Interviewer: The target is a DUF6415 family natural product biosynthesis protein from Streptomyces, with the sequence: MVTVTGSATTHPALAGYVCNDTATVRRALAGLRRSLAAEAVTDQVYSDLNAVLDWHADPTSDQILLITERLRATTVLLIGVVPRLVHPYPTEAMLRLLDVSARHPQPDETLGHVRRLALAVLSVLDLLGDAAP

The starting nanobody, numbered sequentially along its chain, is: QVQLVESGGGLVQAGASLRLSCAASGSSPSTVVVSGGWYRQAPGKQRELVAAIKVAGGITNYADSVKGRFTISRDRAKNMVYLQMNSLKPEDTAVYYCNFKGYYDTDRIDSWGQGTQVTVSS

Structure prediction before any mutation:
Amino acid sequence: MVTVTGSATTHPALAGYVCNDTATVRRALAGLRRSLAAEAVTDQVYSDLNAVLDWHADPTSDQILLITERLRATTVLLIGVVPRLVHPYPTEAMLRLLDVSARHPQPDETLGHVRRLALAVLSVLDLLGDAAP
Amino acid sequence: QVQLVESGGGLVQAGASLRLSCAASGSSPSTVVVSGGWYRQAPGKQRELVAAIKVAGGITNYADSVKGRFTISRDRAKNMVYLQMNSLKPEDTAVYYCNFKGYYDTDRIDSWGQGTQVTVSS
Repeated sequence: MVTVTGSATTHPALAGYVCNDTATVRRALAGLRRSLAAEAVTDQVYSDLNAVLDWHADPTSDQILLITERLRATTVLLIGVVPRLVHPYPTEAMLRLLDVSARHPQPDETLGHVRRLALAVLSVLDLLGDAAP
Repeated sequence: QVQLVESGGGLVQAGASLRLSCAASGSSPSTVVVSGGWYRQAPGKQRELVAAIKVAGGITNYADSVKGRFTISRDRAKNMVYLQMNSLKPEDTAVYYCNFKGYYDTDRIDSWGQGTQVTVSS
């Protein structure tokens, strides 16, 4: 991790406060990344994705409407957390997600729309890697 | 579009273990995989599901005949799906096929590998 120790002289009594354990730092960073991702990615998000993307899924009209609104809310939360978790920023994936989230489908297109929204959300979740629960 | 390559099959004795691997390649940015799975087909029998894993959330599903002995897992970063097969029985002898289900744009895709032979001798 640290390749340069050219800092000013460290007082001997303070030497014990510098944590150089790469494994401990890595674990702490992983924990912070998971905590940030959890602001947007909950068990409900995965349940919703499965309810519309499972190969044999047959969601009701009420489920489609509810899941659409929850995935739109998730999209808003992802706007806040993705810049802090994914480098470089995934501009194309986020623009696609925002575009789908903003569309209002005709009543006979609601299933196709919620699936496109769910796929766009899933594509962003894939970029979060181990941070996602 | 998505090409699947299985590996890890072979001939083993009853009670042994094998690990099957499935690599997906040739995908495009428009392709979203939603599940991976392993199916098997023994001579004279229909292809049956062995294990599946959903990409979202990692939820797994197993055939009753393999529960407790087989474990499906994935490596999201490498686009890999694995099947760890423990305590193998002669009844597990079959060609094992990797399967990815997903979407290209809005169209469903259902991609299959060529299969890998697993033979378990008594």

Designer: All structures and outcomes here come from computation, and none is measured experimentally.

Interviewer: What does p.Lys54Tyr in the binder's CDR2 do?

Designer: Predicted binding stays about the same. Lys54 forms a salt bridge with target Asp54, which tyrosine only grazes, so that charge pair seems dispensable. The starting design remains the best design so far.

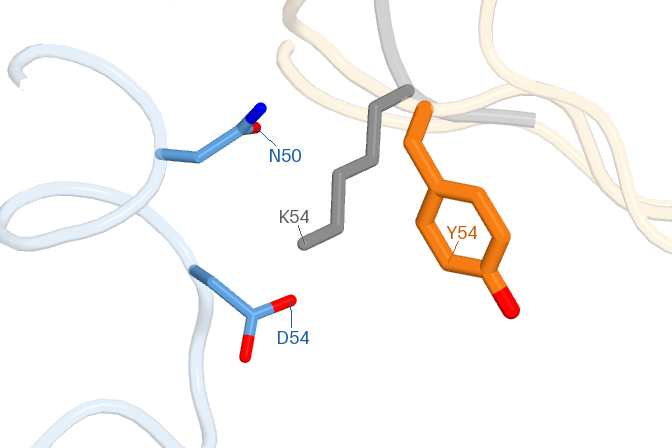
The p.Lys54Tyr change, with the old side chain gray, the new one orange, and target Asn50 and Asp54 blue. In every panel, a dashed line is a polar contact in that particular model; the text counts only contacts that most of the models share.

Interviewer: What about p.Tyr103Arg/p.Ile109Ala in CDR3?

Designer: That variant is less likely to bind, by the model. Tyr103 normally rests against target Leu53 and Leu119, while Ile109 brushes target Trp55. The variant cannot be placed reliably. Putting a charge against two leucines is a plausible cause, though the alanine could contribute.

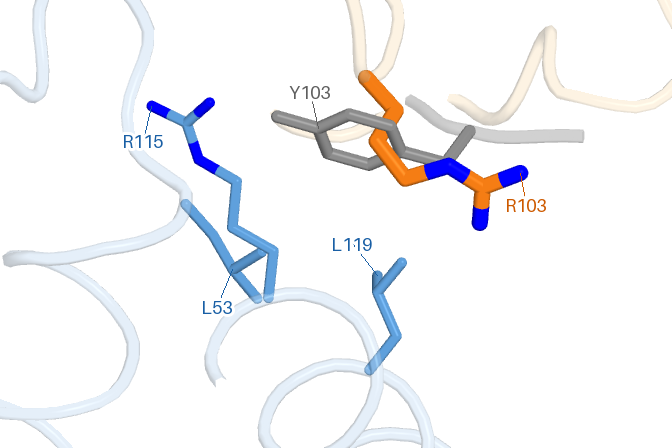
The p.Tyr103Arg change beside target Leu53, Arg115 and Leu119.

Interviewer: And p.Val34Arg in CDR1?

Designer: Predicted affinity falls sharply. Val34 sits against target Leu53, and with arginine no dependable binding arrangement emerges. A long, charged side chain probably fits poorly where a compact hydrophobic one meets a leucine.

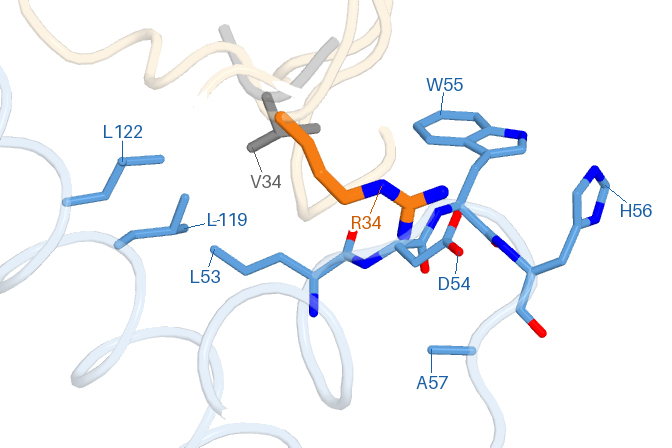
The p.Val34Arg variant laid onto the earlier pose, near target Leu53, Trp55, Leu119 and Leu122.

Interviewer: How does p.Gly102Ser/p.Asp110Val in CDR3 fare?

Designer: It comes out ahead in the prediction and becomes the best design so far. Position 102 only skims target Trp55, before and after. Val110 lies against that tryptophan as the aspartate does, and a nonpolar side chain may suit the ring better. Elsewhere, the backbone of binder Ala56 gains a hydrogen bond to target Asn50, and binder Asp105 gains a salt bridge with target Arg116. Neither change can take the credit alone.

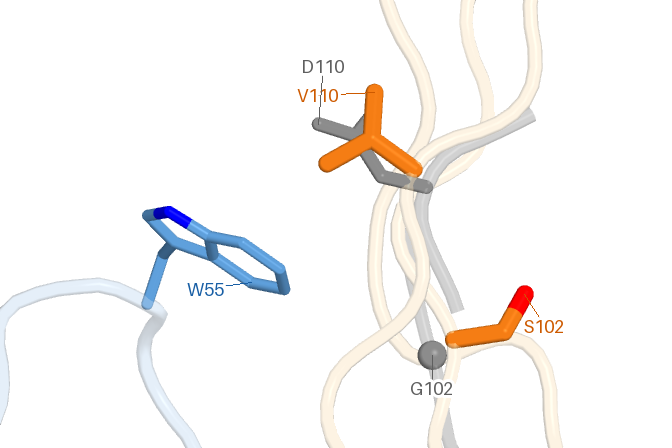
The p.Gly102Ser/p.Asp110Val changes with target Trp55.

Interviewer: What happens on adding p.Val34Ile/p.Thr106Ile, in CDR1 and CDR3?

Designer: There is a large predicted gain, making this the best design so far. Ile34 keeps the contact with target Leu53. Thr106 leans on target Gly112 and Arg116, whereas Ile106 retains only Arg116. Binder Val32 now reaches target Leu122, binder Tyr103 reaches target Trp55, and framework Arg74 forms a salt bridge with target Asp126. A little more hydrophobic bulk may seat the loops better, but the two contributions cannot be separated.

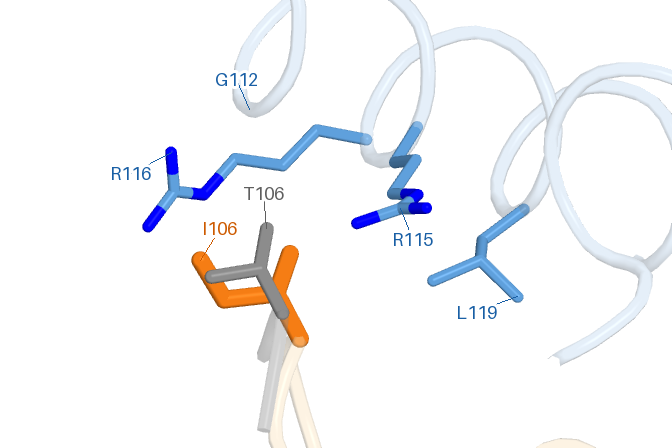
The p.Thr106Ile change among target Gly112, Arg115, Arg116 and Leu119.

Interviewer: What of p.Arg108Ile/p.Ile109Pro in CDR3?

Designer: Predicted binding is much weaker. Although close to the like charge of target Arg115, binder Arg108 lies against target Trp55 and hydrogen bonds to its backbone, while Ile109 touches it lightly. Neither replacement holds a stable contact. The binder shifts, picking up contacts with target Asn50 and the Trp55 backbone but losing CDR1 packing against target Leu53, Leu119 and Leu122. Losing the arginine, constraining the loop with proline, or both could be responsible.

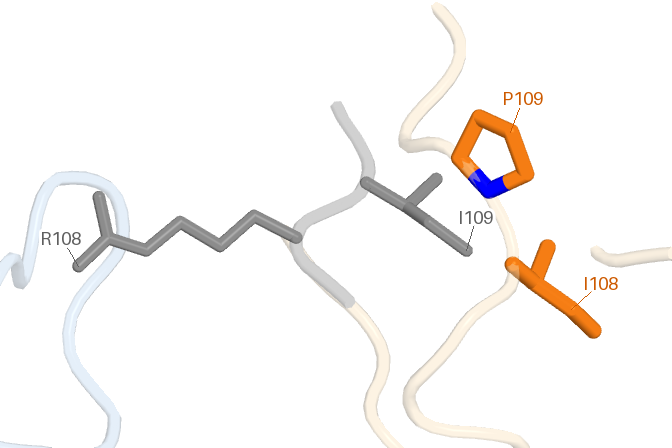
The p.Arg108Ile/p.Ile109Pro changes, with the earlier binder laid onto the variant's pose.

Interviewer: And p.Ile34Leu/p.Ser102Thr, in CDR1 and CDR3?

Designer: This pair comes out far behind in the prediction. Leu34 meets target Leu119 instead of Leu53, and Thr102 loses serine's light touch on target Trp55. The binder moves, so that CDR2 gains contacts with target Asn50 and Leu53, while binder Val32 leaves its leucines and binder Arg74 loses its salt bridge. Position 34 may prefer branching near the backbone, as in valine and isoleucine, though the threonine could also be at fault.

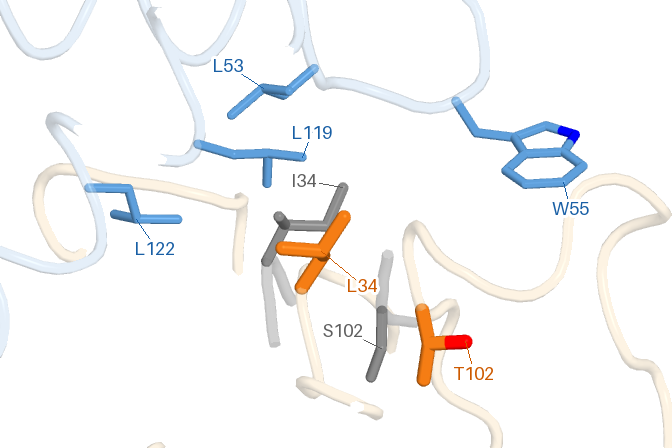
The p.Ile34Leu/p.Ser102Thr changes with target Leu53, Trp55, Leu119 and Leu122.

Interviewer: What does p.Ile34Val/p.Gly57Pro give, in CDR1 and CDR2?

Designer: A large predicted loss. Beforehand, Ile34 contacts target Leu53 and Gly57 grazes target Tyr46; afterwards, the binder's placement is uncertain. Earlier designs dock with Val34, so suspicion falls on proline restricting the CDR2 backbone, although the smaller valine may cost something too.

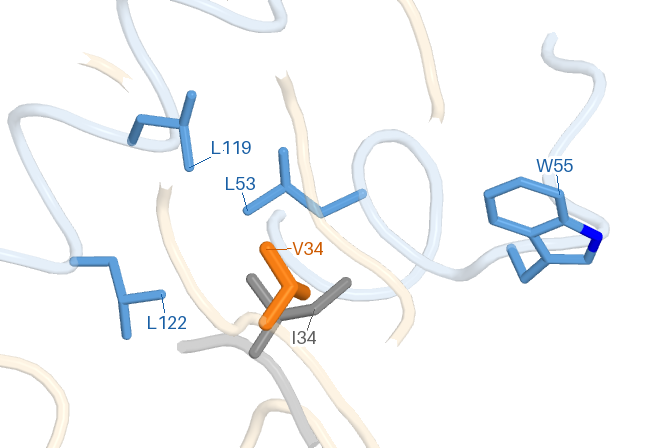
The p.Ile34Val change near target Leu53, Trp55, Leu119 and Leu122.

Interviewer: How about p.Gly57Asp/p.Arg108Gly, in CDR2 and CDR3?

Designer: By the model, it is far less likely to bind. It replaces the glycine beside target Tyr46 and removes the side chain holding target Trp55. With no trustworthy structure for the variant, the contacts cannot say which matters more.

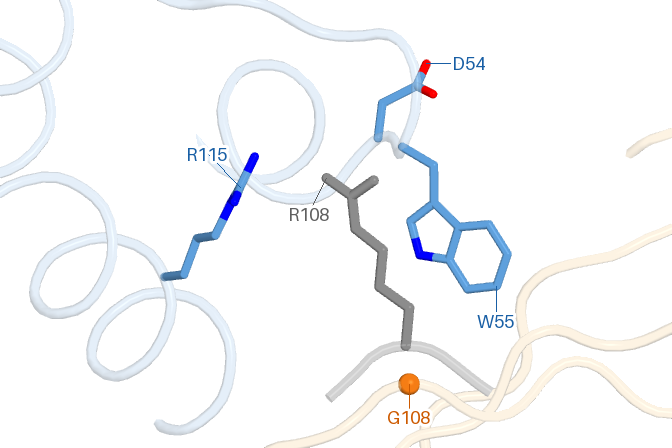
The p.Arg108Gly change laid onto the earlier pose, with target Asp54, Trp55 and Arg115.

Interviewer: What comes of p.Ser102Trp/p.Tyr103Trp in CDR3?

Designer: Predicted affinity falls steeply. Trp102, like serine, hardly engages target Trp55. Trp103 preserves tyrosine's hydrogen bond to the target Leu53 backbone and its packing against Leu53 and Leu119, but trades target Trp55 for Arg115. Binder Ile106 also loses target Arg116. The bulky rings may distort the loop, outweighing any benefit from binder Arg108 no longer being near target Arg115.

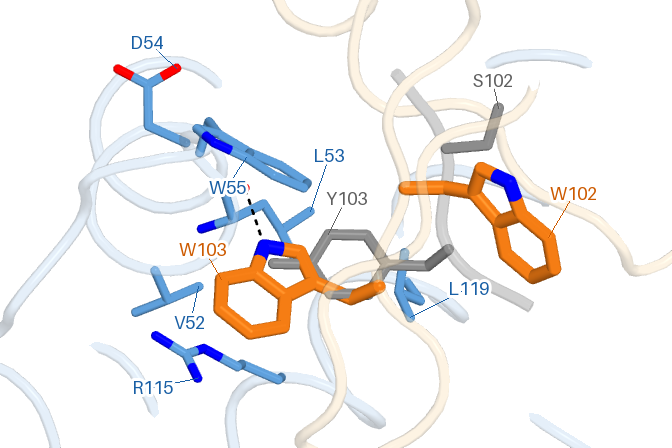
The p.Ser102Trp/p.Tyr103Trp changes around target Leu53, Trp55, Arg115 and Leu119.

Interviewer: And p.Asp105Ser, also in CDR3?

Designer: Predicted binding is stronger, and this becomes the best design so far. The aspartate's salt bridge with target Arg116 gives way to faint contacts with target Arg116 and Leu119, so the contacts alone do not explain the gain. Perhaps the bridge fails to repay the cost of stripping water from a carboxylate.

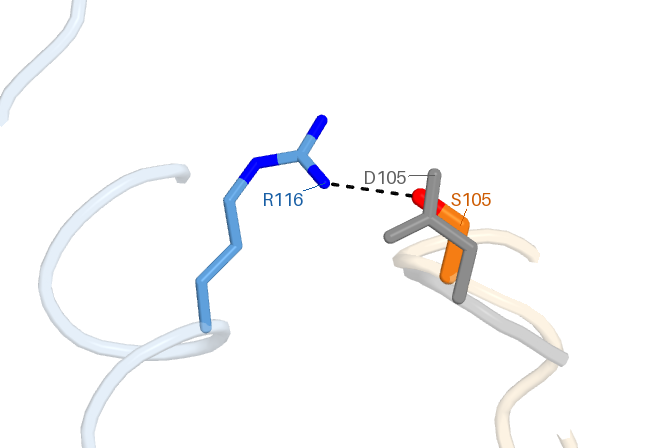
The p.Asp105Ser change beside target Arg116.

Interviewer: What does p.Ser30His/p.Ser105Asp do, in CDR1 and CDR3?

Designer: It brings a large predicted loss. Neither residue at position 30 has a lasting target contact, and Asp105 restores the bridge to target Arg116. This fits a preference for serine at 105, although the histidine may add an indirect cost.

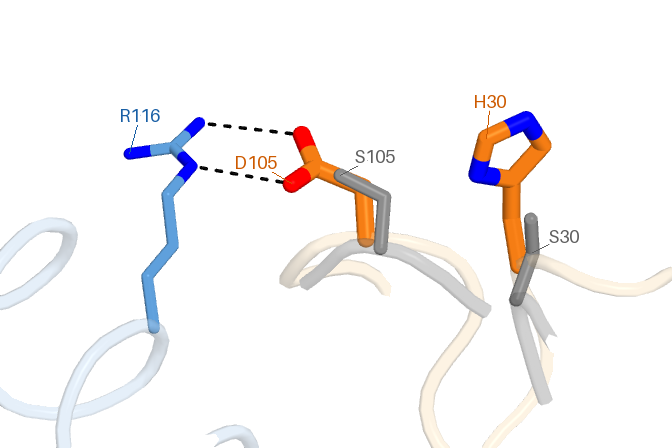
The p.Ser30His/p.Ser105Asp changes, with target Arg116.

Interviewer: And p.Val33Pro/p.Ser105Asp, in the same loops?

Designer: It comes out far behind in the prediction. Val33 lightly touches target Leu122, as Ser105 does target Arg116 and Leu119, but the variant has no convincing docked arrangement. The aspartate is already disfavored, and proline may also disturb CDR1.

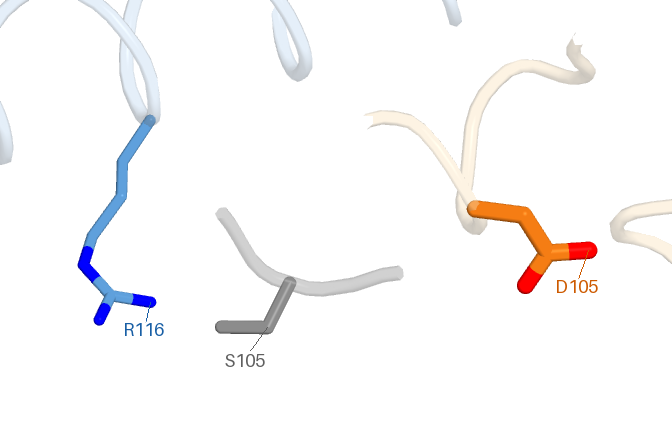
The p.Ser105Asp change laid onto the earlier pose, beside target Arg116.

Interviewer: What about p.Val33Pro alone?

Designer: Predicted affinity falls, though less than with the pair. Proline grazes target Leu122 just as valine does. Binder Tyr103 gains contact with target Arg115, while framework Arg76 stops packing against target Gly129, suggesting an indirect effect through loop shape.

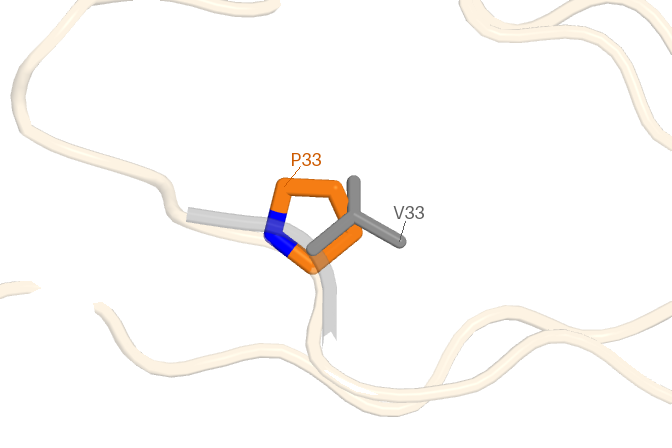
The p.Val33Pro change in the binder.

Interviewer: How does p.Gly57Tyr in CDR2 fare?

Designer: Predicted binding is far weaker. Tyrosine makes fuller contact with target Tyr46 than glycine does, but binder Val55 loses target Leu122, and binder Ala56 loses both target Leu49 and its hydrogen bond to Asn50. The ring probably displaces its neighbors. A need for a small, flexible residue would also fit the proline and aspartate variants here.

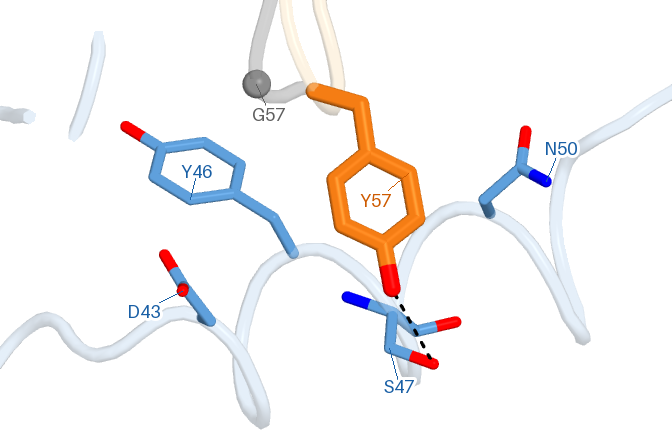
The p.Gly57Tyr change with target Asp43, Tyr46, Ser47 and Asn50.

Interviewer: Which design is best overall?

Designer: The one carrying p.Val34Ile/p.Gly102Ser/p.Asp105Ser/p.Thr106Ile/p.Asp110Val, whose predicted binding is far stronger than the starting design's. Its sequence is: QVQLVESGGGLVQAGASLRLSCAASGSSPSTVVISGGWYRQAPGKQRELVAAIKVAGGITNYADSVKGRFTISRDRAKNMVYLQMNSLKPEDTAVYYCNFKSYYSIDRIVSWGQGTQVTVSS

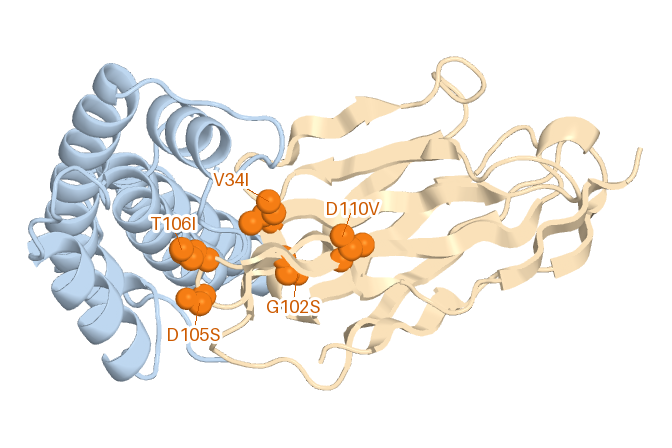
The final complex, with the target pale blue, the binder pale orange, and side chains that differ from the start as orange spheres.

Interviewer: What does this target want from a binder?

Designer: The predictions favor compact hydrophobic side chains on the target's helical leucines: binder Val32 on Leu119, Ile34 on Leu53, Val55 on Leu122 and Ala56 on Leu49. Binder Tyr103 links that patch to Trp55 in a target loop, which binder Lys101, Arg108 and Val110 also surround. Binder Ile106 rests on target Arg116, with neutral serine preferred to aspartate at 105. Framework Arg74 and Arg76 add polar contacts to target Asp126 and Gly129, while the bridge from binder Lys54 appears optional.

In the binder, the predictions argue against arginine at 34, proline at 33 and tyrosine at 57. Less certainly, because those changes come in pairs, they disfavor leucine at 34, other replacements of Gly57, more bulk at 102, and replacing Tyr103 or Arg108. They favor preserving the fit of all three loops over adding an isolated salt bridge or aromatic contact.